Researcher: A tyrosine sits right beside a histidine on the helical face of our target, a bacterial DinB-like domain-containing protein. The binder is a minibinder of 84 residues.

Target sequence: MSTSAFLKNQLDTVGKQLQSVFNEFPDGKWDEKATPVSFSAAETAEHLAECYQAFLVHAEGNDYEWGTYQIEDKSPENLVKTMFDQRSKAAAVAASSDDPKIHNFATDYILLHDAYHVGQIVTLRLTIGDFDPYSLYR

Starting binder: MSSNLELARRFNRVAAGDQYFQVRREFGGQVSREEYERMAEEALDELLEVFNPEEMSETEFLFFLKFAAQIVFQTILRLLRRRQ

Co-folded model of the target and the binder:
Amino acid sequence: MSTSAFLKNQLDTVGKQLQSVFNEFPDGKWDEKATPVSFSAAETAEHLAECYQAFLVHAEGNDYEWGTYQIEDKSPENLVKTMFDQRSKAAAVAASSDDPKIHNFATDYILLHDAYHVGQIVTLRLTIGDFDPYSLYR
Amino acid sequence: MSSNLELARRFNRVAAGDQYFQVRREFGGQVSREEYERMAEEALDELLEVFNPEEMSETEFLFFLKFAAQIVFQTILRLLRRRQ
């Protein structure tokens, strides 16, 4: 298995976990925060969308300026859809590259970064009290 | 071979960068990125005195990564609030 094929499989696995933590997210809870400084689920979706845009810009060899990616429709449905649309593009670029620098950047800022936010949302949903964390591994 | 310990430290470093972005919102830059990253490494080291990632099952290790990052975050938030 090539490095790109291995990375794609790992990105697909974490992508499913990301889908699971957003799946059927409780109405009215999209702005809840585990602590005052933590991201809400809505903020996480918007943050991840910008992170994937930053990856795409970096993969083209350019610098990304934080705060310049704007999502006009802030409804939770649109934030999550936009996040996954951007992720699909970023994952495709990472999987089609043979550049080890791109693979390392994707490992840190797609794979591991997604895993961090999956854990953050799992923690939030456990506070709400209706999420089974073992669902991430089924 | 990337050991579970090496992956835990790499993951914690990625998490710390994102956590610093969040911490800046409340503390207005009263802590530098470098200081935050050092605090995050120290907090993880304390967890590693209790938990051995090399002895964990794959499932235990995946849970450890995710929840350890949250414990590190909350630990540092408590330390920063005491300084105020």

How do they meet?

Modeller: That tyrosine is the target's Tyr116. The binder's first helix lies against it and the nearby histidines, while the third helix reaches the target's Val118, Gly119 and Tyr137. All structures and outcomes here are computed estimates, which only experiments could confirm.

Researcher: What happens with proline in place of Phe11 and phenylalanine in place of Leu77?

Modeller: This variant is predicted to be severely damaging, and no reliable complex emerges. Phe11 originally rests against the target's Leu112, Ala115 and Tyr116, and Leu77 against its Val37. Proline removes an aromatic ring and probably disrupts the first helix, though the two mutations cannot be judged separately.

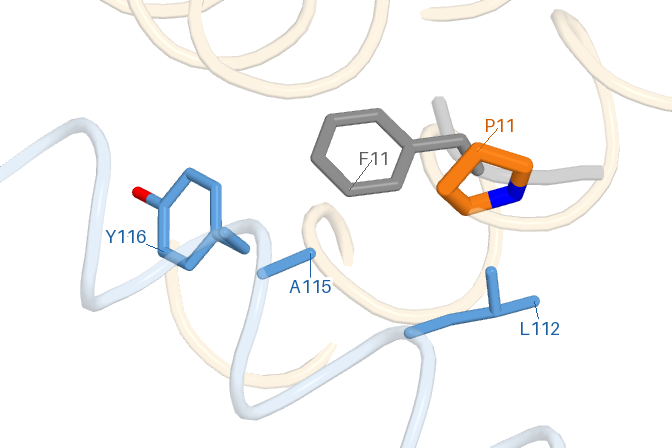
Proline in place of Phe11 near the target's Leu112, Ala115 and Tyr116, with the old side chain gray, the new one orange and target residues blue. Here and below, any dashes link polar atoms that lie close in one sampled model; the description keeps to bonds found in a majority of the models.

Researcher: And glutamate in place of Asp18, in the first helix?

Modeller: That is predicted to be neutral. Either acid hydrogen-bonds to the target's His47, His113 and His117 and touches its Tyr116, so the histidine cluster seems to accept both lengths. The starting design remains the running best.

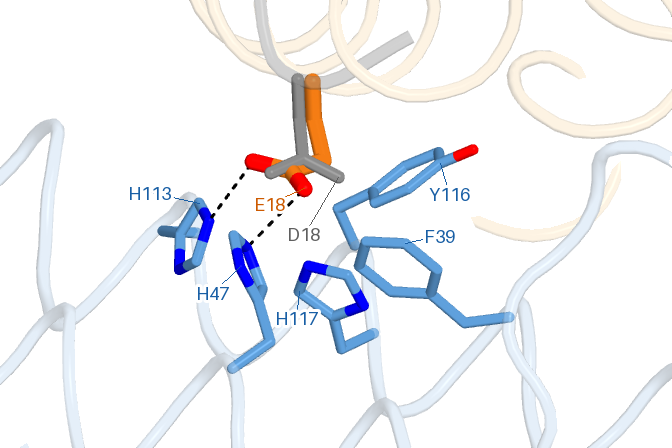
Glutamate in place of Asp18, with the target's His47, His113, Tyr116 and His117.

Researcher: How about tryptophan in place of Glu26 with isoleucine in place of Phe63?

Modeller: The pair is predicted to be tolerated, without a gain, and is not kept. Tryptophan retains the contact with the target's Val37 and adds packing and a hydrogen bond to the backbone at its Pro36. Isoleucine gives up the ring's contacts with the target's Pro133, Tyr134 and Tyr137. These effects may cancel, or both may be small.

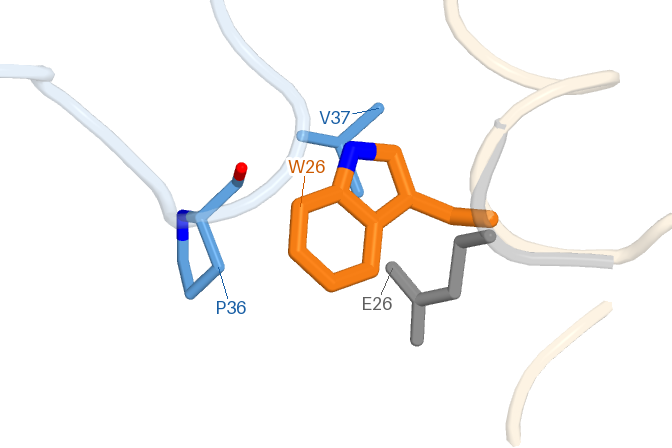
Tryptophan in place of Glu26, beside the target's Pro36 and Val37.

Researcher: What does tyrosine in place of Arg25 do?

Modeller: Predicted affinity decreases. Arg25 forms a salt bridge with the target's Glu43, whereas tyrosine finds no lasting partner. That bridge apparently outweighs any repulsion from the target's nearby Lys33.

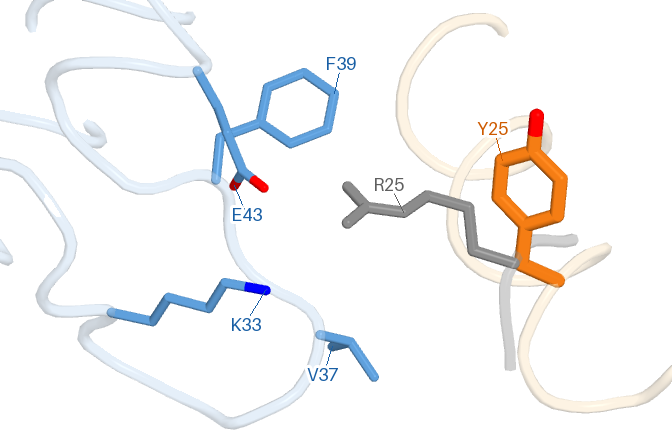
Tyrosine in place of Arg25, with the target's Lys33, Val37, Phe39 and Glu43.

Researcher: Suppose we have tyrosine in place of Arg10 and tryptophan in place of Arg25?

Modeller: That is computed to be highly unfavorable, leaving no dependable binding geometry. Arg10 normally pairs with the target's Asp108 and leans on its Leu112, while Arg25 pairs with its Glu43. Neutral rings can replace neither salt bridge, a plausible cause, though each mutation's share is unknown.

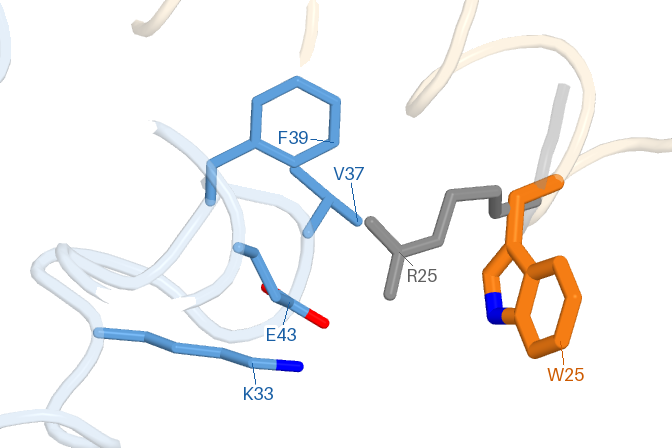
Tryptophan in place of Arg25, laid onto the earlier design's pose near the target's Lys33, Phe39 and Glu43.

Researcher: In the third helix, what about leucine in place of Glu58 and alanine in place of Lys66?

Modeller: Together they are predicted to be beneficial, and this becomes the running best. Glu58 has no consistent partner, but leucine settles against the target's Gln10 and Thr13. Lys66 lies against the target's Val118 and Gly119, while alanine only grazes its Ala115 and Gly119. Removing a charge from that nonpolar patch may let the helix seat better: the binder's Thr59 and Leu62 gain contacts, although its first helix loses some.

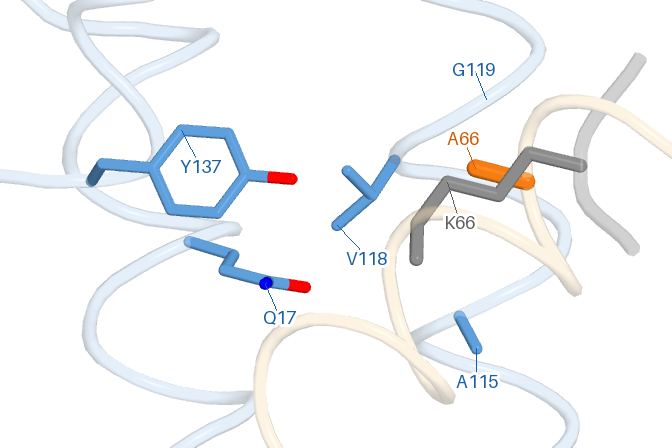
Alanine in place of Lys66, with the target's Ala115, Val118 and Gly119.

Researcher: From there, threonine in place of Phe63 and isoleucine in place of Ala66?

Modeller: The combination is predicted to be deleterious. Threonine loses the ring's contacts with the target's Leu136 and Tyr137, and isoleucine presses against its Gly119. The binder's Leu58 also leaves the target's Gln10 and Thr13. A bulkier residue at 66 may undo the new seating, but the loss of Phe63 could contribute too.

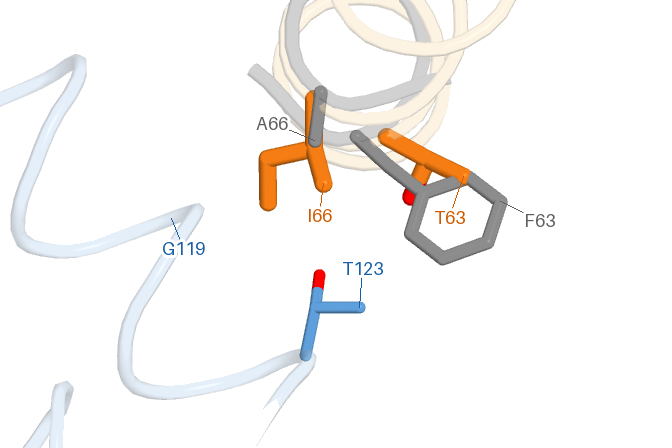
Threonine in place of Phe63 and isoleucine in place of Ala66, with the old binder laid onto the new pose near the target's Gly119 and Thr123.

Researcher: What comes of glutamate in place of both Asp18 and Gln22?

Modeller: Predicted affinity increases, and both mutations join the running best. Glu18 preserves the bonds to the histidines. Gln22 only touches the target's Val37, whereas Glu22 also hydrogen-bonds to its Ser38, whose hydroxyl suits a carboxylate. Since Glu18 alone makes no predicted difference in the starting design, Glu22 is the likelier contributor, although the background has changed.

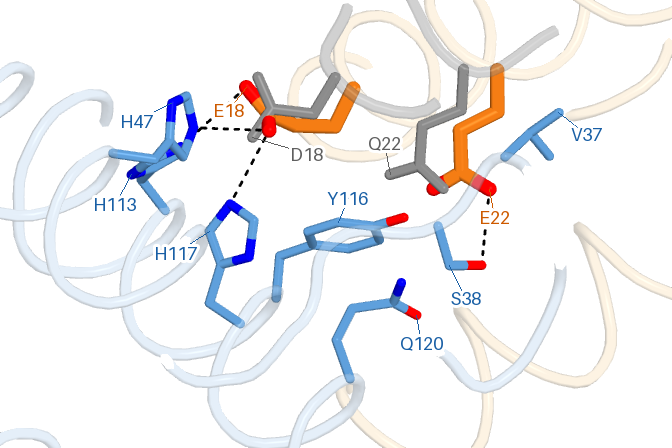
Glutamate in place of Asp18 and Gln22, with the target's Val37, Ser38, His47, His113 and His117.

Researcher: And serine in place of Glu18 with phenylalanine in place of Thr59?

Modeller: This variant is predicted to be harmful. Serine still bonds to the target's histidines, but the binder shifts, weakening the packing of its Glu22 and Leu58. Phenylalanine also fails to keep threonine's contact with the target's Tyr137. The short serine may pull the binder out of position, or the new ring may fit poorly.

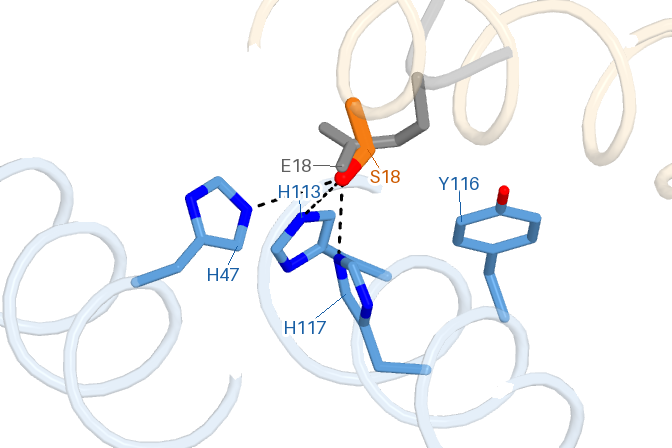
Serine in place of Glu18, with the target's His47, His113, Tyr116 and His117.

Researcher: How does arginine in place of Glu22 fare with proline in place of Leu62?

Modeller: Predicted affinity decreases sharply, and no credible complex forms. The mutations remove the glutamate bonded to the target's Ser38 and the leucine lying against its Thr13 and Val14. Proline lacks the backbone hydrogen a helix needs, so it is a natural suspect, but the charge reversal is not excluded.

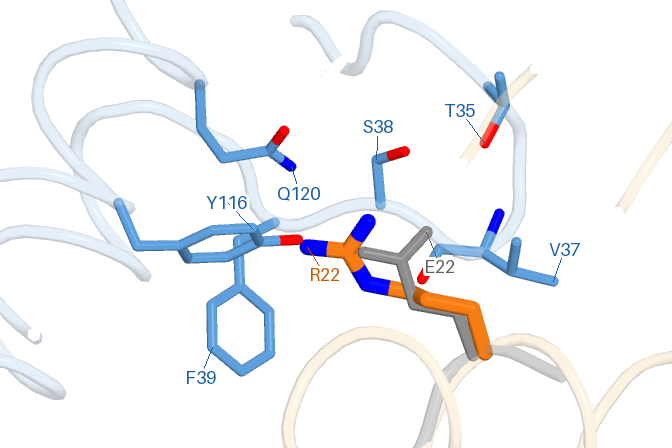
Arginine in place of Glu22, laid onto the earlier design's pose near the target's Val37, Ser38 and Gln120.

Researcher: Near the binder's amino terminus, what about glutamate in place of Ser2?

Modeller: It is computed to be favorable and is carried forward. Serine makes no persistent contact, and glutamate merely brushes the target's Thr107, so the contacts do not explain the gain.

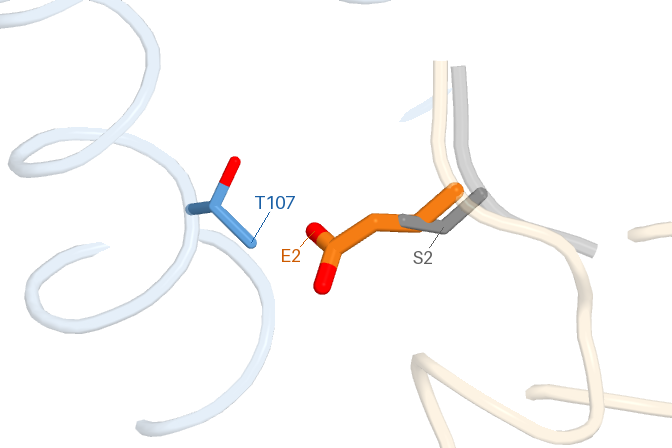
Glutamate in place of Ser2, near the target's Thr107.

Researcher: What does methionine in place of Gln19 give?

Modeller: That mutation is predicted to be deleterious. Both side chains rest against the target's Tyr116, and the binder even gains contacts elsewhere. A polar amide may suit this spot better, but the contacts offer no clear reason.

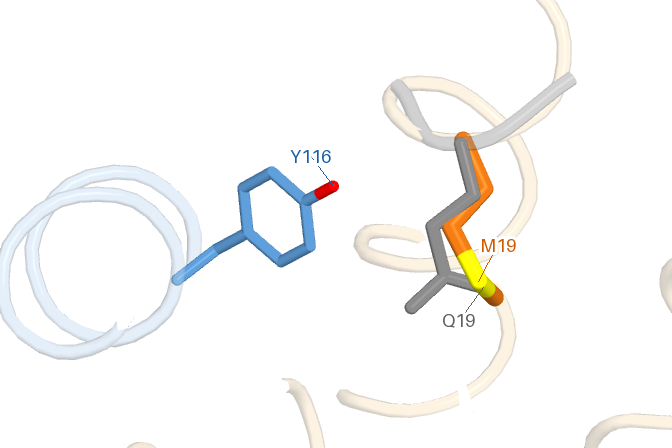
Methionine in place of Gln19, beside the target's Tyr116.

Researcher: And phenylalanine in place of Leu62 with glycine in place of Ala69?

Modeller: This pair is predicted to be advantageous and becomes the running best. Leucine touches the target's Thr13 and Val14, whereas the larger ring spans its Gln10, Val14 and Leu111. Glycine gives up alanine's contact with the target's Tyr116, while the binder's Gln70 reaches the target's Gly119. Fuller hydrophobic packing is a plausible explanation, though glycine may also help by making room.

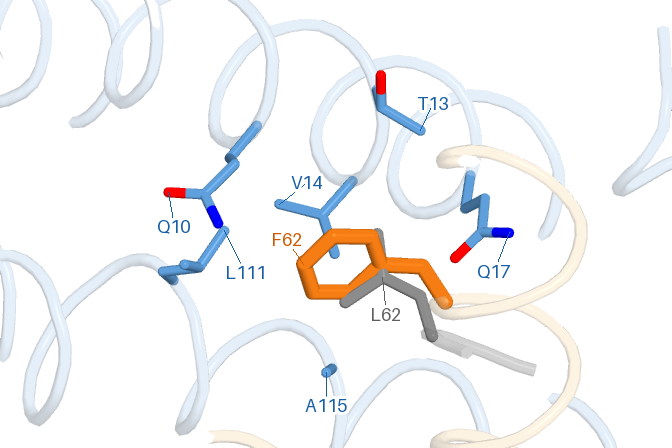
Phenylalanine in place of Leu62, with the target's Gln10, Thr13, Val14 and Leu111.

Researcher: What if arginine in place of Glu22 comes with isoleucine in place of Phe63?

Modeller: The variant is predicted to be neutral and is not adopted. Arginine trades hydrogen bonds with the target's Ser38 and Gln120 for packing against its Val37 and Phe39. Isoleucine maintains the contacts with the target's Leu136 and Tyr137. Arginine can be accommodated here, which points to proline as the cause of the earlier collapse with Arg22.

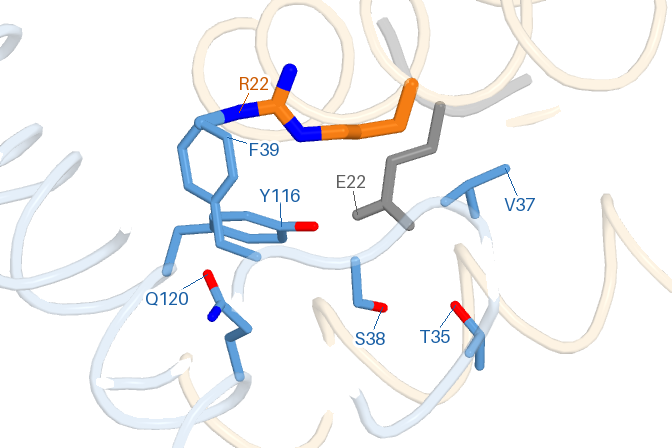
Arginine in place of Glu22, with the target's Val37, Ser38, Phe39 and Gln120.

Researcher: How about alanine in place of Leu58?

Modeller: It is predicted to be harmless, though no better, so leucine stays. Leucine covers the target's Asn9, Gln10 and Thr13, while alanine just skims that threonine. This packing seems dispensable now, suggesting that the earlier gain owes more to removing Glu58 or Lys66.

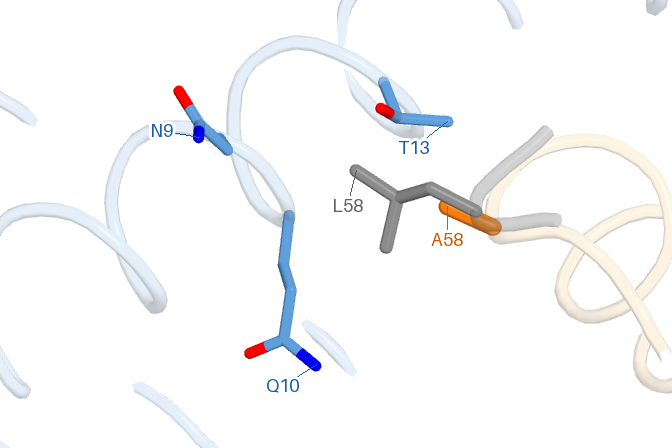
Alanine in place of Leu58, with the target's Asn9, Gln10 and Thr13.

Researcher: And lysine in place of both Gly29, in a loop, and Glu41, in the second helix?

Modeller: Predicted affinity is essentially unchanged, and neither is kept. These positions do not engage the target before or after, which probably explains why the added positive charge matters so little.

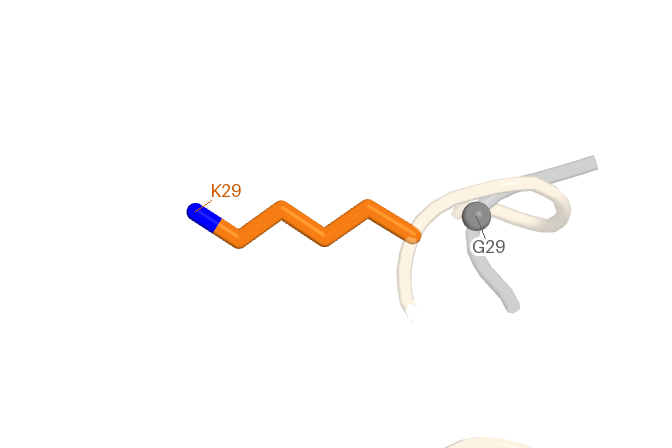
Lysine in place of Gly29, with no target residue close enough to be drawn.

Researcher: What about glutamine in place of both Arg33 and Leu58?

Modeller: That is predicted to be tolerated, leaving the running best as it is. The binder's position 33 stays out of the interface. Gln58 still touches the target's Gln10, and hydrogen-bonds to its Thr13 and the backbone of its Asn9. This polar patch seems to accept bonding and packing about equally.

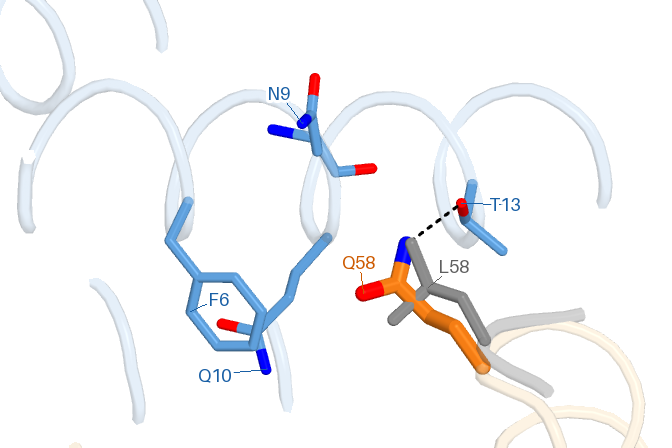
Glutamine in place of Leu58, with the target's Asn9, Gln10 and Thr13.

Researcher: And isoleucine in place of Leu47 with methionine in place of Phe67?

Modeller: These are predicted to be neutral and are not retained. The binder's position 47 makes no regular contact either way, and methionine lies against the target's Val122 as phenylalanine does. A flexible hydrophobic chain apparently serves as well as a ring.

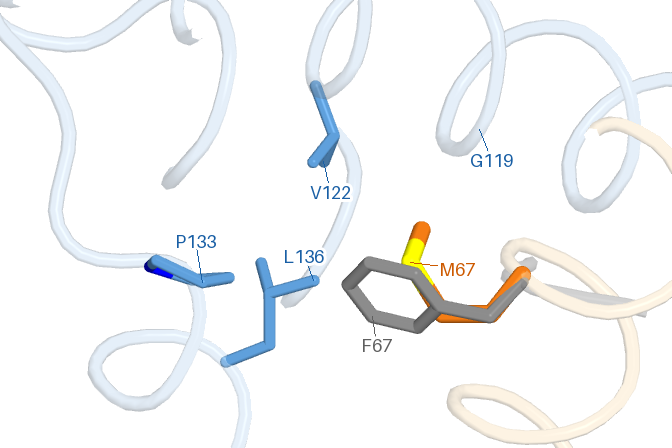
Methionine in place of Phe67, with the target's Gly119, Val122, Pro133 and Leu136.

Researcher: Which design is best overall?

Modeller: The one carrying Glu2, Glu18, Glu22, Leu58, Phe62, Ala66 and Gly69. Its predicted binding is far better than the starting design's, and its interface is modelled with confidence.

Final binder: MESNLELARRFNRVAAGEQYFEVRREFGGQVSREEYERMAEEALDELLEVFNPEEMSLTEFFFFLAFAGQIVFQTILRLLRRRQ

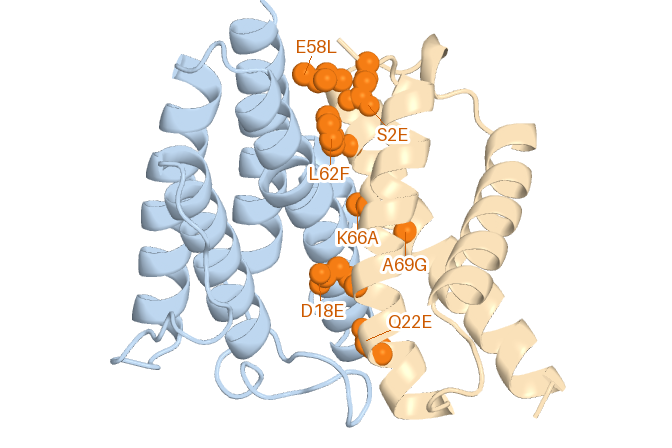
The whole final complex, with the target pale blue, the binder pale orange and side chains that differ from the start as orange spheres.

Researcher: So what does this target want from a binder?

Modeller: In the binder's first helix, the predictions favor an acid at 18 facing the target's histidine cluster, Arg10 by the target's Asp108, and Phe11, Val14 and Ala15 along its surface from Leu112 to Tyr116. They prefer glutamine to methionine at 19 and arginine to tyrosine at 25. Glu22 suits the target's Ser38, though arginine can serve, and Glu2 helps for unclear reasons.

In the third helix, they favor Phe62 reaching the target's Val14 and Leu111, together with small residues at 66 and 69, although these gains come from paired mutations. Hydrophobic side chains suit 63 and 67, and position 58 accepts leucine, alanine or glutamine. The changes to avoid, judging from combined mutations, are proline in either contact helix, aromatics replacing both arginines, serine at 18 with phenylalanine at 59, and added bulk at 66 with a polar residue at 63.